Scientist: How does a small helical binder grip a surface where acids, lysines and exposed backbone are mixed with only a few nonpolar side chains? That is the problem at this site on a Nudix hydrolase domain-containing protein from Galdieria.

The target sequence: MEPFLVDERVVFQNYFCIYRRKVKLQQQQHSFDIIGHPNSNFSAALIFPFDTKKKTVTLVKEYHPGDNSFLYGFPGGLFDPKKHTSIVDTAKAELNEEAHWVAKQWYPLTSEQGILQDKYSRNRLHMFLAIDGETIDDYQPRDAEEYIEIVSDVHVHTLPRWVYEGKMALPSSCLVWLGLEKLKEMGWIEM

The starting minibinder: SRRELQRLYNRLQRLAAKHARAANLAKQSGDEATSELLRARAQSTQREMDVVVERIIEAREEEQ

Here is the predicted structure of the unmutated complex.
């Protein structure tokens, strides 16, 4: 029997929101607390920026409040419907702002629906491979509150080890494998 | 020049954002026709940026 949404309320609202949902599952009612970011239409992008000649990626090292640490990750950010009409255009902007990179070819690594961030989140992640690109010197400035270090020329063979060692959060760790599989499929890398 | 193309890219990005913000303001005031026109302009500006990226990369290749 399909789940039936009985009620949903905002029970906390700041930078992100917590929604309390009442759901009927198999004739029983359950209550769940769900996290989301409504100002982004519950959407974010992450980009795998691959240099086909060097076989390297450009990453960022960024403060992660949930871990109180700096982790490696892919450039990305929340969809901004006030600035962009599509998530891929947000992805292009985030790549420029965070990694100082532009690219000619863009391939979605998730469907248009995106992938659910986690069990108790209503946020969806849209992941992209960007290739045939390069660094640029004259880029858009980042927001003053963002603490991002660009990590250039990371060879792709390094990525599985960094995932294993816990140096990347789960979304970026997922993108490692989606990106490597796509690159293998396209013939840019070997097993 | 490649540097001039990079500056053009950044100008277009700011212009696209400006059109999108104006579209949002028009929608908030109930002017749906103006909002749709400005969103179409933001989209068109994004497509111009794609062309500029191709030219930036072509200019780099010619220098090599």
């Amino acid at each position: 029997m399909e789940p039936f949404l009985v009620d949903e309320r905002v029970v906390f609202q700041n930078y992100f929101c917590i929604y309390r949902r009442k759901v009927k599952l198999q004739q029983q009612q359950h209550s769940f607390d769900i996290i989301g970011h409504p100002n982004s239409n519950f959407s974010a992008a992450l980009i795998f920026p691959f240099d086909t000649k060097k076989k390297t990626v450009t990453l960022v090292k960024e403060y992660h409040p949930g871990d109180n640490s700096f982790l490696y990750g892919f450039p990305g950010g929340l969809f901004d419907p006030k600035k962009h009409t599509s998530i891929v255009d947000t992805a292009k902007a985030e790549l420029n702002e965070e990694a100082h990179w532009v690219a000619k070819q863009w391939y979605p690594l998730t469907s248009e629906q995106g992938i659910l961030q986690d069990k108790y989140s209503r946020n969806r992640l849209h992941m992209f491979l960007a290739i045939d690109g390069e660094t640029i010197d004259d880029y858009q400035p980042r927001d003053a509150e963002e603490y991002i270090e660009i990590v250039s020329d990371v060879h792709v063979h390094t990525l599985p080890r960094w995932v294993y060692e816990g140096k990347m959060a789960l979304p970026s760790s997922c993108l490692v494998w989606l990106g490597l599989e796509k690159l293998k499929e396209m013939g840019w890398i070997e097993m | 020049s490649r540097r001039e193309l990079q500056r053009l890219y950044n100008r277009l990005q700011r212009l696209a954002a400006k059109h999108a913000r104006a579209a949002n303001l028009a929608k908030q005031s109930g002017d749906e026709a103006t909002s749709e026109l400005l969103r179409a302009r933001a989209q068109s500006t994004q497509r111009e940026m794609d062309v500029v990226v191709e030219r930036i990369i072509e200019a780099r290749e010619e220098e090599q």

Colleague: It has to repay the cost of displacing water from those polar groups. The binder's first helix runs along the target loops around K83 and D138, while its second crosses helical D89 and K92 to reach the strands bearing V102 and E134. All structures and binding outcomes here are computer predictions, not measurements.

Scientist: If the starting design acquires R47→K, which way does binding move?

Colleague: Probably nowhere, by prediction. On the second helix, R47 pairs with the target's D89 but sits near the positive K92. Lysine holds no steady contact, so perhaps an attraction and a repulsion disappear together. We keep arginine.

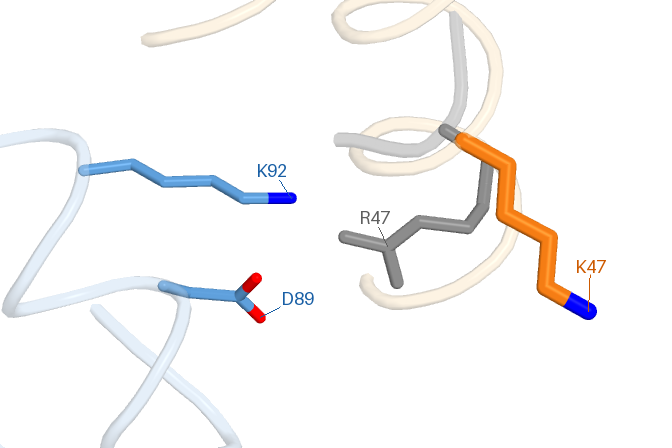
R47→K near target D89 and K92, with the old side chain gray, the new one orange and target residues blue. In every panel, a dashed line is a polar contact in that particular model; only those that persist from model to model count as bonds in the text.

Scientist: Verdict on Q43→E/Q46→N?

Colleague: Neutral in the prediction. On the second helix, position 43 trades packing on the target's T85 for a negative charge near D89, while the shorter N46 still rests on D89. New contacts from binder A17 and R39 may compensate. Neither edit is adopted.

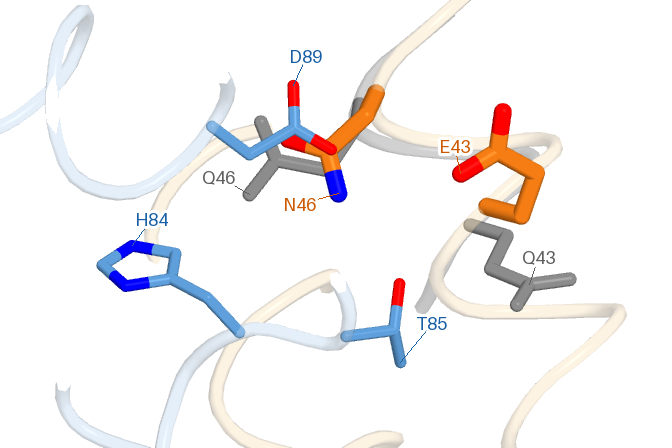
Q43→E/Q46→N beside target H84, T85 and D89.

Scientist: Is complex formation favoured or disfavoured by E61→R?

Colleague: Strongly favoured, the prediction says. Near the second helix's end, glutamate faces the target's acidic D132. Arginine forms salt bridges with both D132 and E134 and lies against E134. Turning repulsion into attraction plausibly outweighs its proximity to the target's K104 and the loss of binder R2's bridge to E134. This becomes the working design.

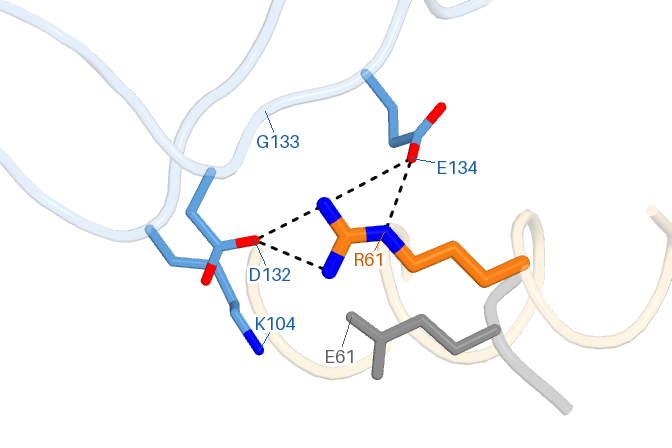
E61→R among target K104, D132, G133 and E134.

Scientist: Is A17→K a help, a hindrance or neither?

Colleague: A predicted hindrance. This first-helix alanine only grazes the target's K82 and K83. Lysine reaches E97 for a salt bridge but presses its charge against K83, and binder R60 loses its pairing with D137. Those costs apparently exceed the gain, so alanine stays.

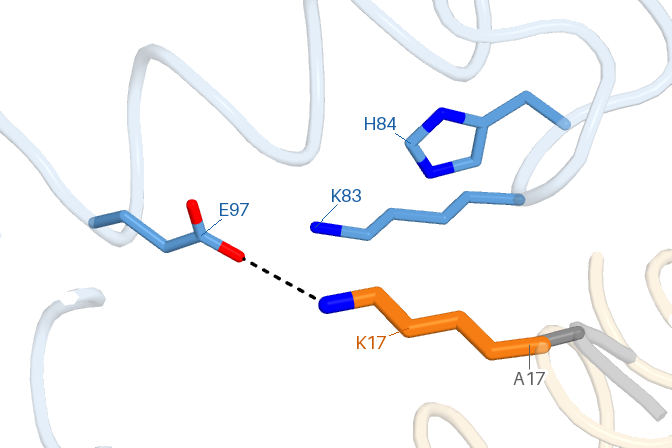
A17→K near target K83, H84 and E97.

Scientist: Suppose the working design takes V53→Y/R61→Q. Which way does binding go?

Colleague: Sharply downward, by prediction, so both are dropped. No reliable pose emerges, leaving the new contacts unknown. Tyrosine could crowd the spot where the second helix's V53 meets the target's V102, and neutral glutamine cannot reproduce R61's salt bridges. Either or both could be responsible.

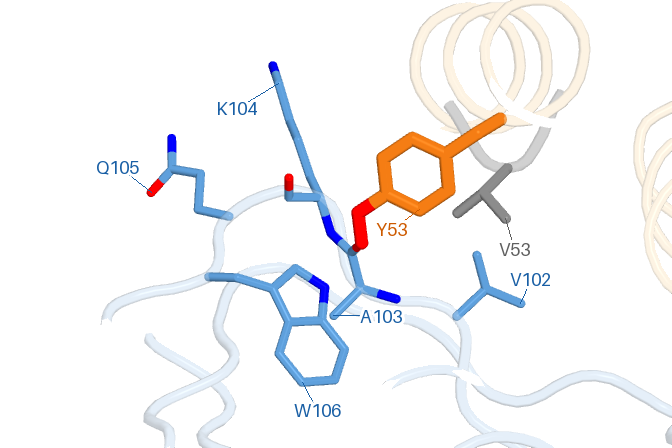
V53→Y beside target V102, A103, K104, Q105 and W106.

Scientist: And the verdict on N10→Q/R61→H?

Colleague: Predicted to be very detrimental. The first helix's N10 hydrogen-bonds to the target's Q140, whereas the longer glutamine finds no lasting partner. Histidine at 61, shorter than arginine and mostly uncharged, only brushes D132. Both positions lose interactions, so the blame can't be apportioned, and neither edit stays.

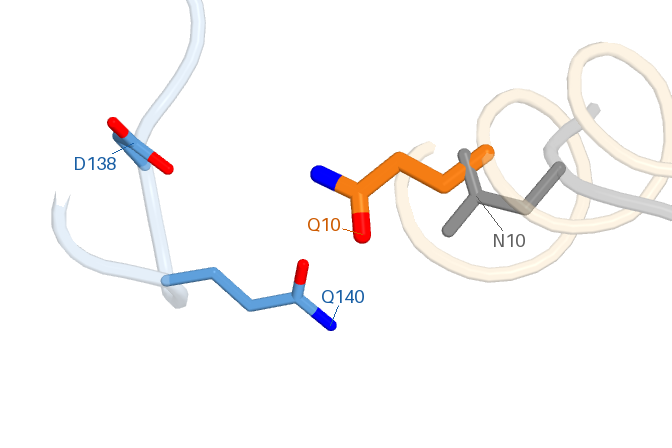
N10→Q near target D138 and Q140.

Scientist: Does I57→V favour or disfavour the complex?

Colleague: It disfavours it in the prediction. From the second helix, isoleucine spans the target's V102, A103, K104 and E134. Valine, one carbon smaller, reaches only the last two. That suggests the extra carbon fills useful space on this small nonpolar patch, and we retain isoleucine.

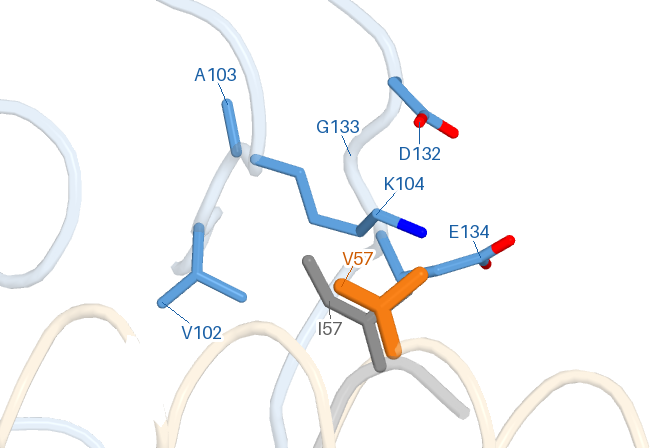
I57→V against target V102, A103, K104 and E134.

Scientist: Would E58→A/R61→H help or hinder?

Colleague: Hinder considerably, according to the prediction. The second helix's E58 has only a glancing contact with the target's K104, and alanine has no steady one. H61 also fails to engage. I suspect the lost salt bridges to D132 and E134, since every candidate that replaces R61 fares badly, though each carries a second edit. The working design stands.

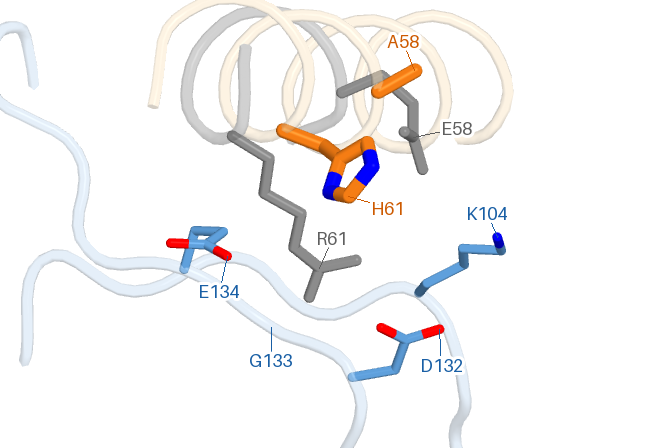
E58→A/R61→H near target K104, D132, G133 and E134.

Scientist: Where would R2→H take binding?

Colleague: Far downward, in the prediction. At the start of the first helix, R2 now forms a salt bridge with the target's D137, which histidine scarcely reaches. Binder Q13 also slips off Q140. Arginine's length and charge seem to anchor this end, so it remains.

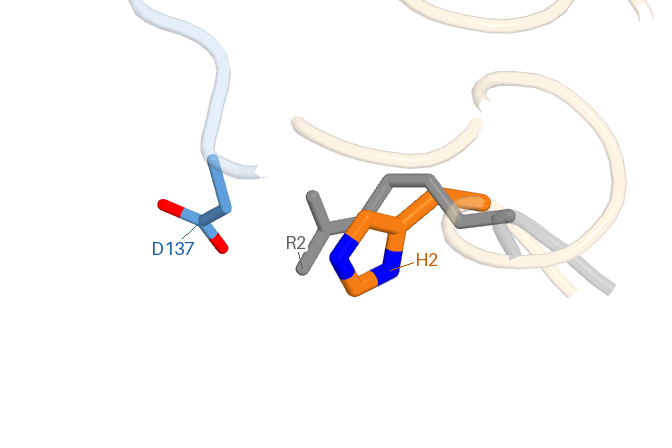
R2→H beside target D137.

Scientist: Your verdict on R2→E/A17→Y?

Colleague: Highly detrimental by prediction, with no trustworthy pose, and we keep neither. Glutamate would put an acid where R2 pairs with the target's D137, and tyrosine would add bulk beside K82 and K83. Losing R2 could be enough, given the histidine result, but tyrosine's share is unknown.

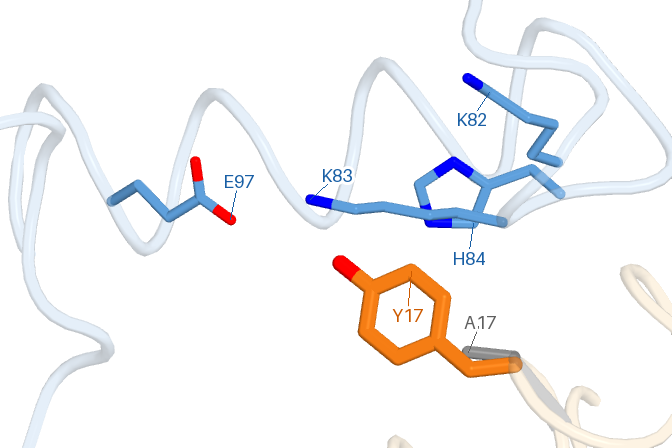
A17→Y laid onto the earlier design's pose, near target K82, K83, H84 and E97.

Scientist: Is the complex favoured by R60→S, or disfavoured?

Colleague: Heavily disfavoured, as modelled. Late in the second helix, R60 bridges to the target's E134 and D137, lies along E134 and T135, and hydrogen-bonds to T135's backbone. Serine keeps none of this, presumably being too short, and binder R47 and R61 lose contacts too. Arginine stays.

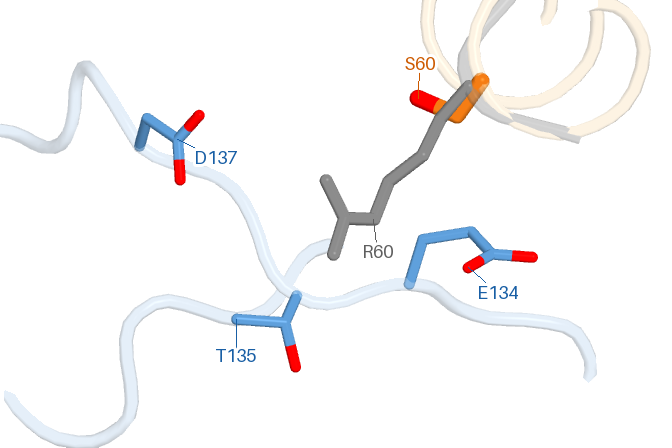
R60→S near target E134, T135 and D137.

Scientist: Help, hindrance or neither for Q46→N/E54→A?

Colleague: A predicted help, and both enter the working design. These second-helix positions keep their partners, 46 on the target's D89 and 54 on K104, so the contacts don't explain the gain. Q46→N appeared earlier in a neutral pair, which hints at the alanine without isolating it.

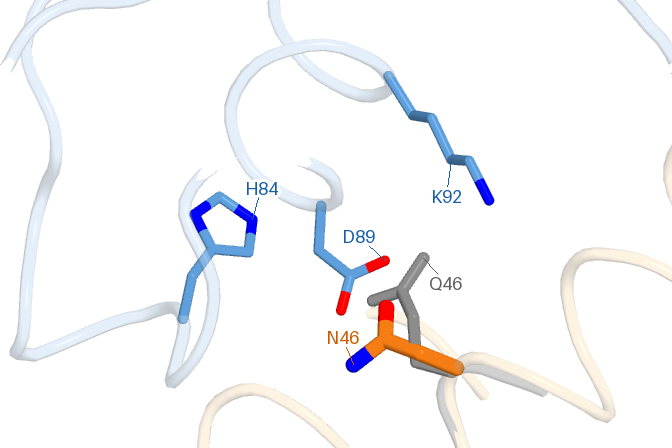
Q46→N beside target H84, D89 and K92.

Scientist: If we add N10→Y/A20→V, which direction does binding move?

Colleague: Upward, the prediction says. On the first helix, tyrosine trades asparagine's hydrogen bond to the target's Q140 for one to N96, and rests against both. Valine extends alanine's contact with K83 and H84 to K82, while binder N24 gains a hydrogen bond to P81's backbone. Fuller packing may explain the gain, though neither edit can claim it alone. Both carry forward.

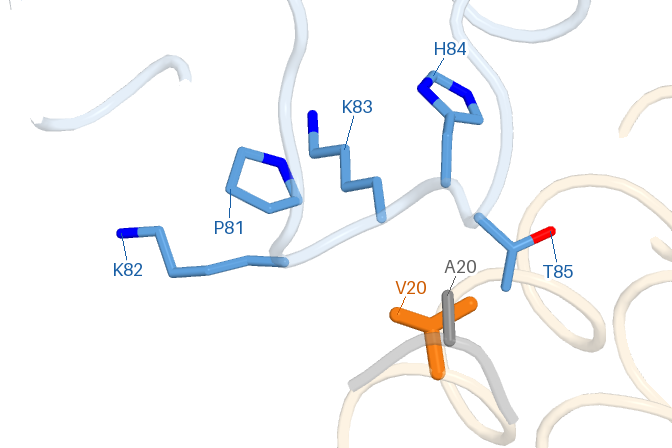
A20→V against the target loop from P81 to T85.

Scientist: Verdict on V20→Y/Q43→E?

Colleague: Very detrimental in the prediction. Tyrosine keeps valine's loop contacts and adds the target's T85. E43 hydrogen-bonds to T85, which glutamine hardly meets, but brings its charge near D89. Meanwhile binder A17 loses K83 and N24 loses P81. The ring may wedge the loop away, although the acid could contribute. Both are rejected.

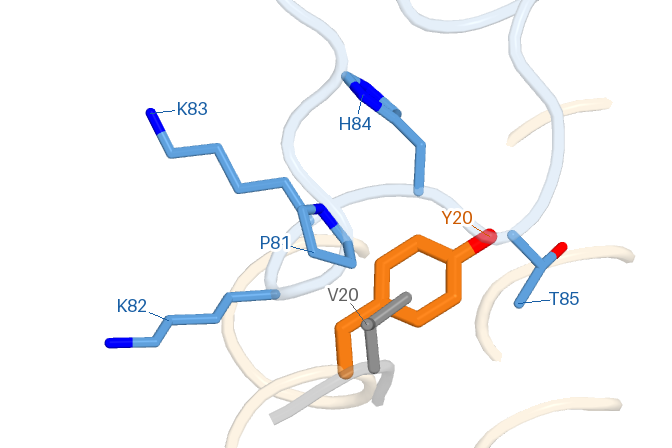
V20→Y against the target loop from P81 to T85.

Scientist: Does Q43→I/R60→K favour complex formation?

Colleague: The prediction is essentially unchanged. Isoleucine, like glutamine, only skims the target's T85. R60's contacts now centre on T135, and lysine preserves the backbone hydrogen bond while adding one to the side chain. Unlike serine, it apparently has the reach for this job. The working design stays as it is.

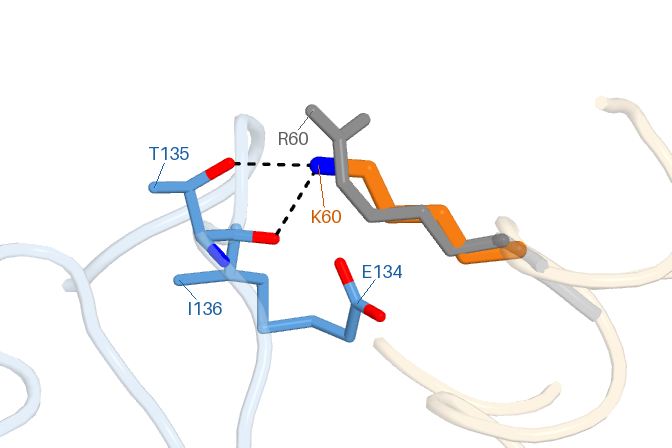
R60→K beside target E134, T135 and I136.

Scientist: Is A17→E/N24→Y a help or a hindrance?

Colleague: Neither, really, by prediction. Glutamate lies against the target's K83 as alanine does, without forming a salt bridge. Further along the first helix, tyrosine swaps the hydrogen bond to P81's backbone for packing on K82. The binder gains other contacts with this loop but loses those to D89, perhaps an even trade. Neither edit is kept.

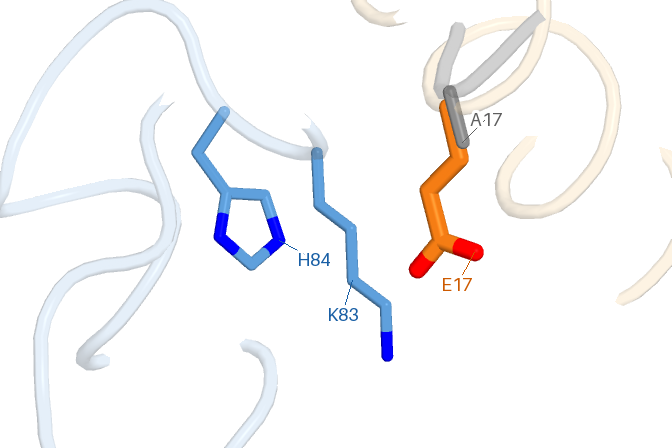
A17→E beside target K83 and H84.

Scientist: Which design comes out best overall?

Colleague: The one carrying N10→Y/A20→V/Q46→N/E54→A/E61→R. Its predicted binding is far better than the start's, and its interface is modelled with confidence.

Its sequence: SRRELQRLYYRLQRLAAKHVRAANLAKQSGDEATSELLRARAQSTNREMDVVVARIIEARREEQ

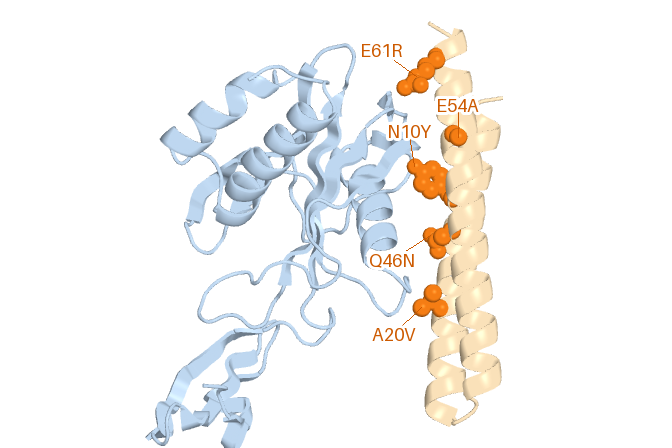
The final complex, with the target pale blue, the binder pale orange and side chains that differ from the start as orange spheres.

Scientist: So what does this target want from a binder?

Colleague: Above all, the predictions favour long, positive side chains along the target's stretch from D132 to D137. That means binder R61 for D132 and E134, R2 for D137, and arginine or perhaps lysine at 60 for T135's backbone. Beside them, I57 covers the strand from V102 to K104 better than valine, flanked by V53 and A54. The first helix does well with Y10 against N96 and Q140, together with a compact V20 against the K82 to H84 loop. Positions 43 and 47 look more forgiving.

The predictions argue against an acid at 61, histidine at 2, serine at 60 and lysine at 17, beside the target's K83. Tyrosine at 20 or 53 is also suspect, though each appears only alongside another edit.